Q: The target is Mutator protein MutT from Hyphomicrobiales: MPGIGTFPVVGVMALVVQDQRILMVRRTKAPDAGRWSFPAGKVELGEAIEAAALRELFEETRVRAAVCGITVVTDAITRSSSGAVQSHFAIFGALCQWAGGEPVAGDDATEARWISSAEMRSLDLALAFDVAGLAHAALAASLCG

The starting antibody Fv, numbered sequentially along each chain (H: and L: mark its residues; target residues have no prefix), is: VH: EVQLQQSGAELVKPGASVKLSCTASGFTYTNYAIHWVKQRPEKGLEWIGRINQKNGNTKYDPKFQDKATITADTSSNTAYLQLSSLTSEDTAVYYCAGEVNSYFEYWGQGTTLTVSS VL: DIQMTQSPASLSASVGETVTITCRASGNIKGNLAWYQQKQGKSPQLLVYNTDDLDDGVPSRFSGSGSGTQYSLKINSLQPEDFGSYYCQHYLDPPYTFGGGTKLEIK

This is the structural model for those sequences.
């Protein structure tokens, strides 16, 4: 029982762009098991947001990147049928430029791939937030200066 | 509050087609998927397929792939299940279920379909 | 495709008894499993998600457990309102198949 309260979890995701493609992973656990999203995870105690994004990126895909900036702040909230909050993530998205490594799925993802806008239209995208919108915005953004 | 309201009971002849509807309300800030589930007497629950309500992406159980077509109208928050070439084996209650987080938190009341010559 | 084998198909028990229903997946579903209750004439309702998380309002006498391919729903101290049908379902990858169901009847 959450007798002392349940708090929002701070999350991060990496929006890694290369050659008109964005790096995506297929999730292995709810929320959105089996669906495509970005490399993501929880910020650990004492960990800076950008460091967390790069750590999760590497753990899930073996890809290295340089952070251009934090370009997304969003929430992923799920509720029971009675309206009670089941989970709440406050998520920071880091726009990143690829800096090395080819995607290899880690233990927390079933697949990791570079995805074009055209390919994305046929994918089963995660429901937790507007994955397609974020991907298109990242693809349209200027590279890190 | 999320509610799923399904269309009314249908009585149809073998060989015809039918289109069942499921209208969602209360999904004010999130993407969701609508799943369709068949339940014949004494047969339990069978997953038919689902549609992502925002982008129209569908998935089906292979055994329903030539029987069922799932579509959506995002402007009315309504998903549809079309069943073709109806036979007596299609007689069942059909549920829609709403999904935000992989599991089926929300269920419609069910629509009884009877296929009778 | 992953198939769910649920047992027993039916079960008779008295109020106050403890019962266990099991599901076996034909492949590793990584804890992506839910349990639903369906009372006679009603729509299914979510009881447990992600193997062992109770949906809001579900009494603590219900508990889920398992990992990999083996999962269980346990109901301690059965109450009159617990009788009905129970279904497991995985949601790792489509198709999101259900178990065959367990009808829990009063002895």
């Amino acid at each position: 029982m959450p007798g002392i309260g349940t708090f929002p979890v701070v999350g991060v995701m990496a929006l890694v762009v290369q050659d008109q493609r964005i790096l995506m992973v297929r999730r292995t656990k709810a929320p959105d098991a089996g669906r495509w999203s970005f490399p993501a995870g929880k910020v650990e105690l004492g960990e800076a947001i950008e460091a967390a994004a790069l750590r999760e990126l590497f753990e899930e895909t073996r890809v290295r990147a340089a952070v251009c900036g934090i370009t997304v702040v969003t929430d992923a909230i799920t509720r029971s049928s009675s309206g009670a909050v089941q989970s709440h993530f406050a998520i920071f998205g880091a726009l990143c430029q690829w800096a090395g490594g080819e995607p290899v799925a880690g233990d927390d993802a079933t697949e990791a791939r570079w995805i074009s806008s055209a390919e994305m239209r046929s994918l089963d995208l995660a429901l937790a937030f507007d994955v397609a919108g974020l991907a298109h915005a990242a693809l349209a953004a200027s590279l890190c200066g | 509050e999320v509610q799923l309201q399904q269309s009314g009971a249908e009585l149809v002849k073998p060989g015809a087609s039918v289109k069942l509807s499921c209208t969602a309300s209360g999904f004010t800030y999130t993407n969701y998927a609508i799943h369709w589930v068949k339940q014949r007497p004494e047969k339990g629950l069978e997953w038919i397929g689902r549609i992502n309500q925002k982008n129209g992406n569908t998935k089906y159980d292979p055994k329903f792939q030539d029987k069922a077509t799932i579509t959506a109208d995002t402007s009315s928050n309504t998903a549809y299940l079309q069943l073709s070439s109806l036979t007596s084996e299609d007689t069942a209650v059909y549920y829609c279920a709403g999904e935000v987080n992989s599991y089926f938190e929300y269920w419609g009341q069910g629509t009884t379909l009877t296929v009778s010559s | 495709d992953i198939q769910m084998t649920q047992s027993p198909a039916s079960l008779s028990a008295s109020v106050g008894e403890t019962v266990t229903i099991t599901c076996r997946a034909s492949g590793n579903i990584k804890g992506n499993l839910a349990w639903y209750q369906q009372k006679q004439g009603k729509s299914p309702q979510l009881l447990v998600y992600n193997t062992d998380d109770l949906d809001d309002g579900v009494p603590s006498r219900f508990s889920g457990s398992g990992s990999g391919t083996q999962y269980s729903l346990k109901i301690n101290s059965l109450q009159p309102e617990d009788f009905g049908s129970y279904y497991c379902q995985h949601y790792l990858d489509p198709p999101y198949t259900f178990g065959g169901g367990t009808k829990l009847e009063i002895k």

A: All structures and binding changes here are computed predictions, not lab measurements.

Q: H:Tyr103 hydrogen-bonds to Gln86, and L:Asp55 grazes Ser80 and Gln86. What are H:Y103W and L:D55E likely to do to binding?

A: Likely enhance it, so both are kept. The tryptophan packs against Ala30, while the glutamate meets Ser80 and hydrogen-bonds to Gln86 and the Ser81 backbone. A broader ring and longer reach may each help.

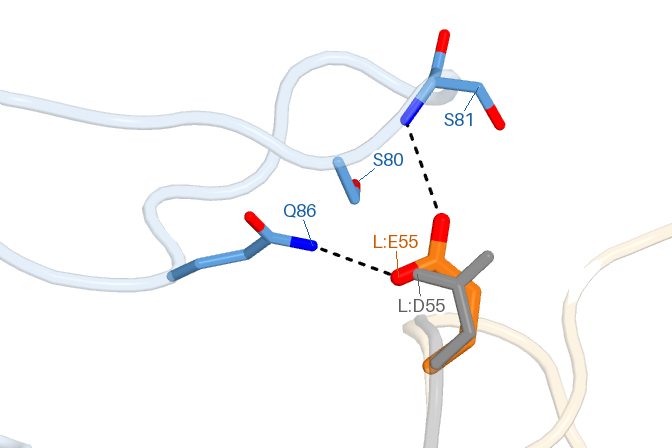
L:D55E near Ser80, Ser81 and Gln86, with the old side chain gray, the new one orange and target residues blue. Each close-up shows one of several predicted models, with close polar atoms joined by dashes; a bond that most other predictions lack is treated as absent in the text.

Q: H:Ser102 bonds to the Asp32 and Ala33 backbone, L:Glu55 holds Ser80, Ser81 and Gln86, and L:Tyr91 rests on Ala30. Can H:S102T, L:E55A and L:Y91F out-bind the best design so far?

A: No, predicted binding falls far short. Threonine keeps only the Asp32 bond, alanine loses contact, and phenylalanine just brushes Ala33. The missing hydrogen bonds plausibly contribute.

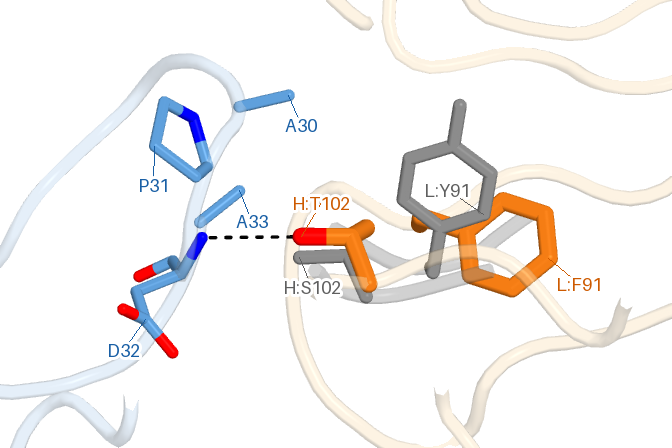
H:S102T and L:Y91F beside the target's Ala30 to Ala33.

Q: L:Asn32 bonds to the Thr28 and Ala30 backbone, framework L:Tyr49 leans on Gln86, and L:Asp93 pairs with Arg26. Do L:N32D, L:Y49W and L:D93L weaken or strengthen binding?

A: They weaken it sharply in the prediction. Tryptophan still meets Gln86, but the Thr28 bond and Arg26 salt bridge disappear. Leucine cannot offset arginine's charge, which may be part of the cost.

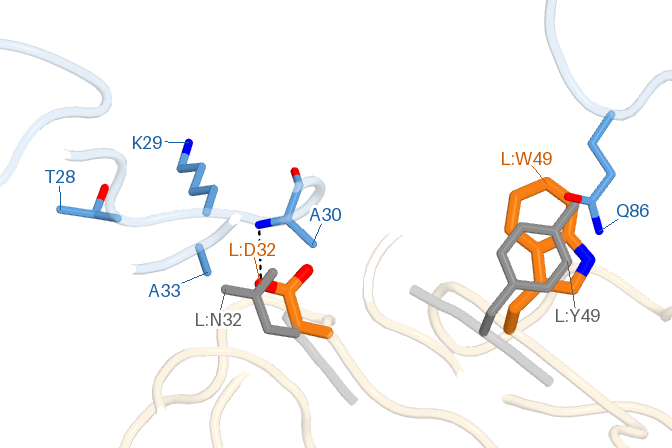
L:N32D and L:Y49W with Thr28, Ala30 and Gln86.

Q: H:Tyr29 touches Thr78 and bonds to the Arg79 backbone; L:Asn50 skims Ala30. Which way does affinity move with H:Y29S and L:N50W?

A: Steeply downward, as computed. The complex has no reliable arrangement, so contacts cannot explain it.

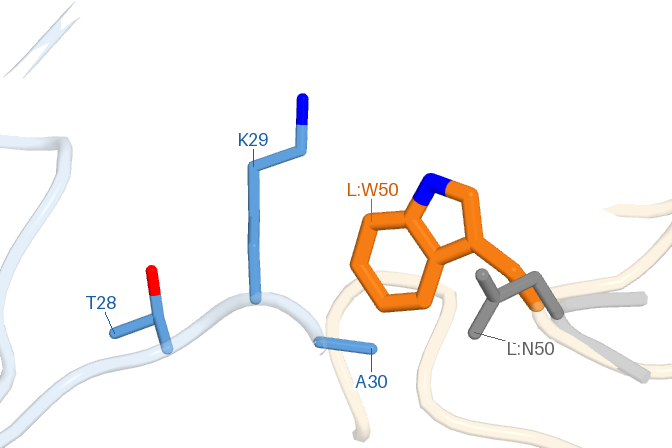
L:N50W near Thr28, Lys29 and Ala30.

Q: L:Pro94, in CDR-L3, has no stable target contact. What's L:P94V likely to do to binding?

A: Likely enhance it, and it is carried forward. Valine makes no stable contact either, though L:Glu55 gains a bond to Ser81. Any benefit seems indirect, perhaps through a less constrained loop.

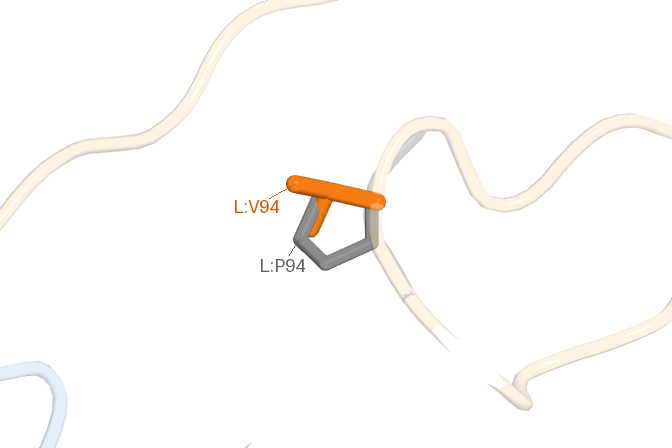
L:P94V, with no target residue close enough to draw.

Q: H:Asn31 touches Leu127 and bonds to the Phe129 backbone, H:Trp103 covers Ala30, and L:Leu92 grazes Thr28, Ala33 and Gly34. Can H:N31I, H:W103Y and L:L92M out-bind the best design so far?

A: No, this mutant is predicted to fall short. Isoleucine and tyrosine both lose hold of the target, probably at a cost, and methionine only skims it.

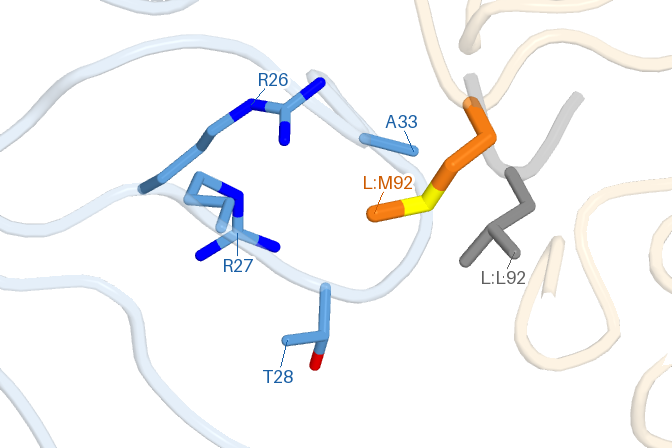
L:L92M near Arg26, Arg27, Thr28 and Ala33.

Q: H:Asn57 lightly touches Ser122 to Asp124, L:Asn50 Ala30, and L:Leu92 Thr28, Ala33 and Gly34. Do H:N57S, L:N50R and L:L92M weaken or strengthen binding?

A: They greatly weaken predicted binding, leaving no dependable complex. Both mutants enlarging L:Asn50 end this way, hinting at limited room, though neither isolates that substitution.

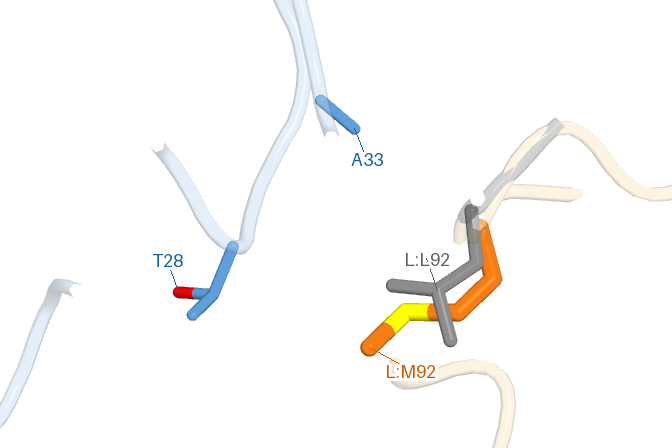
L:L92M beside Thr28 and Ala33.

Q: H:Gln53, in CDR-H2, makes no lasting contact. Which way does affinity move with H:Q53S?

A: Predicted affinity stays about put, and the substitution is set aside. Serine makes no lasting contact either. L:Glu55 loses its recently gained Ser81 bond, suggesting that bond matters little.

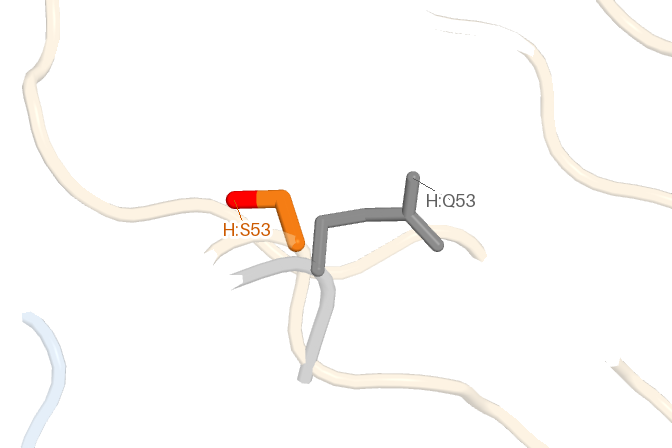
H:Q53S, with no target residue within drawing range.

Q: H:Tyr106 lies against Ser81, while L:Asp56 bonds to Ser82 and touches Ala84. What are H:Y106F and L:D56K likely to do to binding?

A: Likely diminish it greatly. Phenylalanine packs against Ser80 and Ser81, but lysine keeps only Ala84. It cannot accept a hydrogen bond from Ser82, making the charge reversal a suspect.

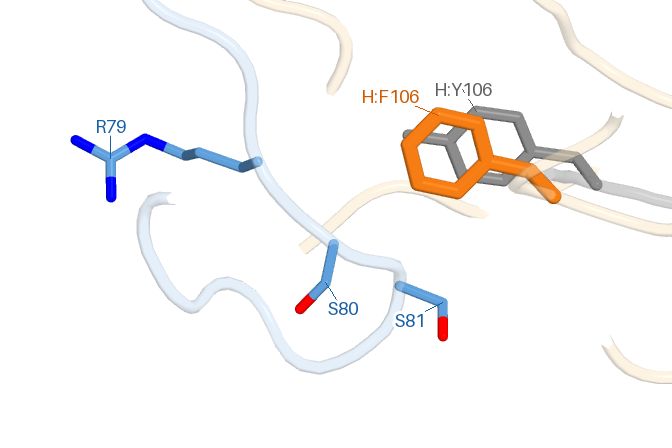
H:Y106F alongside Arg79, Ser80 and Ser81.

Q: H:Ser102 holds the Asp32 and Ala33 backbone, H:Trp103 Ala30, and L:Glu55 Ser80, Ser81 and Gln86. Can H:S102V, H:W103N and L:E55R out-bind the best design so far?

A: No, it falls far short in the prediction. Valine and asparagine lose contact, and arginine merely grazes Ser81. Removing a hydroxyl, a ring and a carboxylate together probably loosens both target loops.

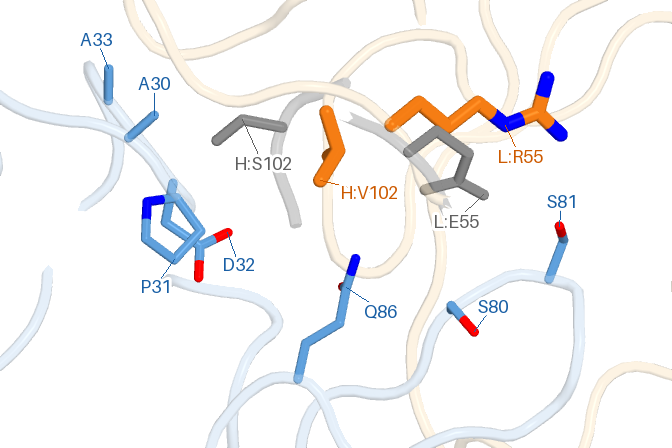
L:E55R and H:S102V with Asp32, Ala33, Ser80, Ser81 and Gln86.

Q: H:Arg50 forms a salt bridge with Asp124 but sits near the like-charged Arg35; H:Tyr106 touches Ser81. Do H:R50N and H:Y106S weaken or strengthen binding?

A: They weaken it, as modelled. Asparagine only brushes Arg35, and serine loses contact. Easing the repulsion apparently cannot repay the lost salt bridge and ring packing.

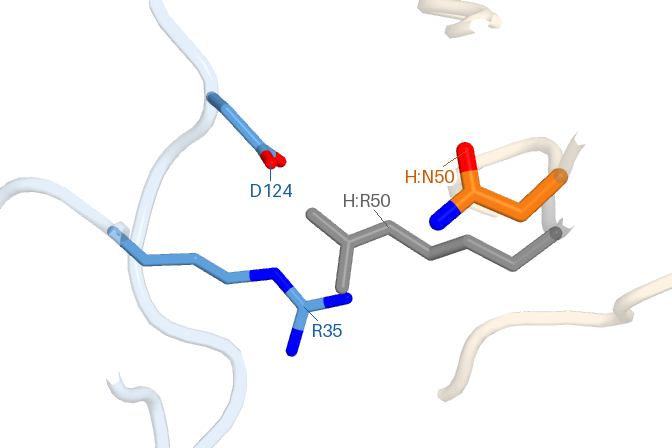
H:R50N near Arg35 and Asp124.

Q: L:Tyr49 leans on Gln86. Which way does affinity move with L:Y49N alone?

A: Downward, by prediction. Asparagine scarcely reaches Gln86, suggesting that this framework ring provides useful packing.

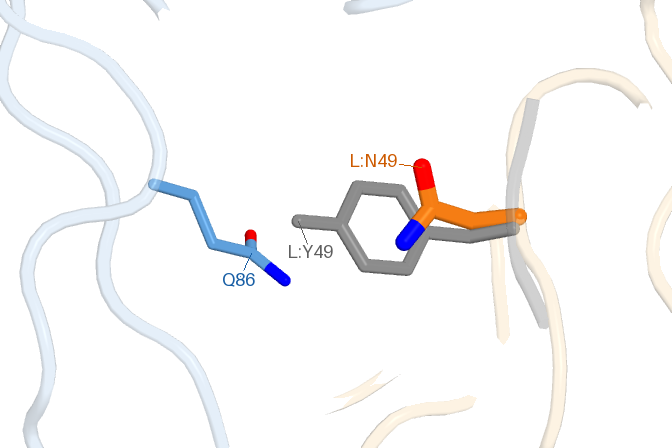
L:Y49N beside Gln86.

Q: H:Trp103 covers Ala30. What's the reversion H:W103Y likely to do to binding by itself?

A: Likely diminish it. Tyrosine bonds to Gln86 but gives up Ala30. This isolates tryptophan's advantage, which probably comes from its larger packing surface.

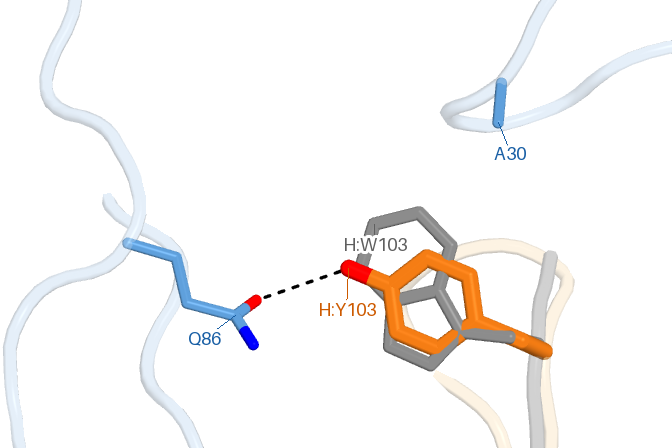
H:W103Y with Ala30 and Gln86.

Q: H:Gln53 has no lasting contact, H:Val100 skims Asp32 and Leu127, and L:Tyr96 skims Ala33. Can H:Q53S, H:V100P and L:Y96W out-bind the best design so far?

A: Yes, they are predicted to, and all are kept. Serine stays clear, proline grazes Leu127, and tryptophan grazes Arg35. Elsewhere, H:Trp103 packs against Gln86 and H:Asn57 against Asp124, while some hydrogen bonds go. Since H:Q53S alone changed little, the other substitutions may be reshaping the CDR3 loops.

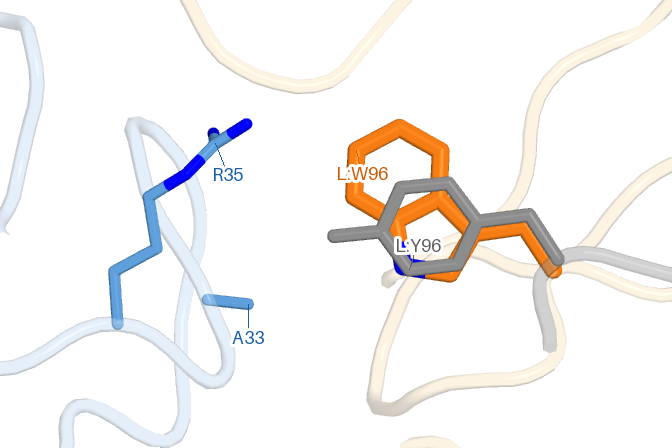
L:Y96W near Ala33 and Arg35.

Q: H:Asn101 touches Pro31 and Thr78; H:Trp103 packs against Ala30 and Gln86, also bonding to the latter. Do H:N101R and H:W103Q weaken or strengthen binding?

A: They weaken computed binding considerably. Arginine keeps both contacts and adds a Thr78 hydrogen bond, but glutamine loses touch. The missing ring is the likelier cause.

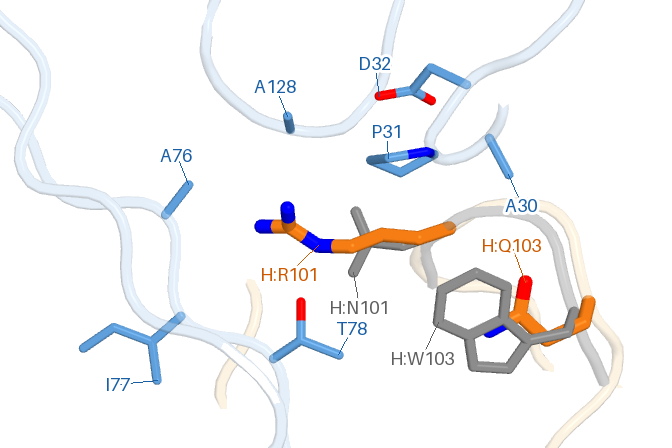
H:N101R and H:W103Q with Ala30, Pro31 and Thr78.

Q: H:Ser102 bonds to the Asp32 backbone, H:Glu105 touches Ser80 and bonds to Ser81's backbone and Gln86, and L:Asp56 bonds to Ser82 beside Ala84. Which way does affinity move with H:S102N, H:E105I and L:D56Y?

A: Downward, in the prediction. Asparagine adds packing and an Ala33 backbone bond, but isoleucine and tyrosine only pack against the serine-rich loop. Losing both carboxylates' hydrogen bonds plausibly outweighs the gain.

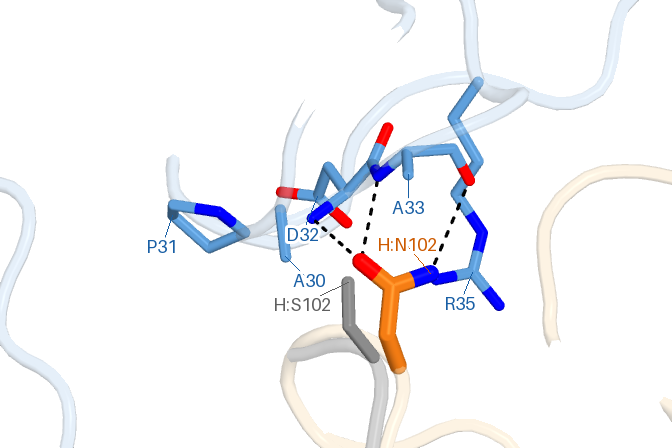
H:S102N with Ala30, Asp32, Ala33 and Arg35.

Q: Which design is best overall?

A: The one carrying H:Q53S, H:V100P, H:Y103W, L:D55E, L:P94V and L:Y96W. Its interface is confidently modelled, and its predicted binding is far better than at the start: VH: EVQLQQSGAELVKPGASVKLSCTASGFTYTNYAIHWVKQRPEKGLEWIGRINSKNGNTKYDPKFQDKATITADTSSNTAYLQLSSLTSEDTAVYYCAGEPNSWFEYWGQGTTLTVSS VL: DIQMTQSPASLSASVGETVTITCRASGNIKGNLAWYQQKQGKSPQLLVYNTDDLEDGVPSRFSGSGSGTQYSLKINSLQPEDFGSYYCQHYLDVPWTFGGGTKLEIK

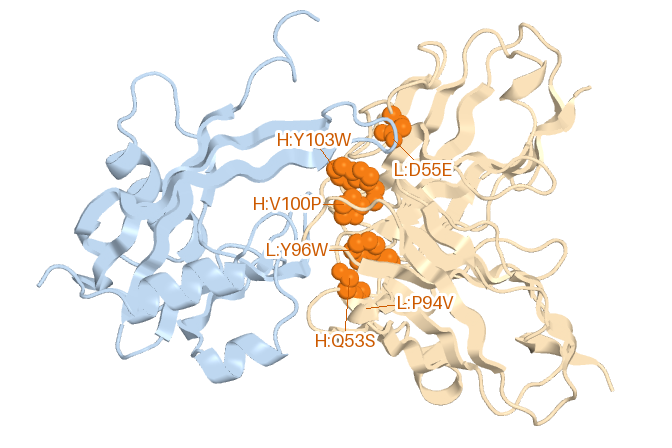
The final complex, with the target pale blue, the binder pale orange and side chains differing from the start as orange spheres.

Q: What does this target want from a binder?

A: The predictions most clearly favor aromatic packing: H:Trp103 against Ala30 and Gln86, and L:Tyr49 against Gln86. Away from direct contact, they prefer L:Val94 to proline.

With less certainty, since these positions changed in groups, they favor acidic hydrogen-bond acceptors at H:Glu105, L:Glu55 and L:Asp56, facing Ser80 to Ser82 and Gln86. Small polar L:Asn32 and H:Ser102 suit the backbone from Thr28 to Asp32. Salt bridges join H:Arg50 to Asp124 and L:Asp93 to Arg26; the one from H:Glu99 to Arg35 is untested.

They argue against shrinking those rings, placing positive charges by the serine-rich loop, removing salt bridges and, tentatively, adding bulk at L:Asn50.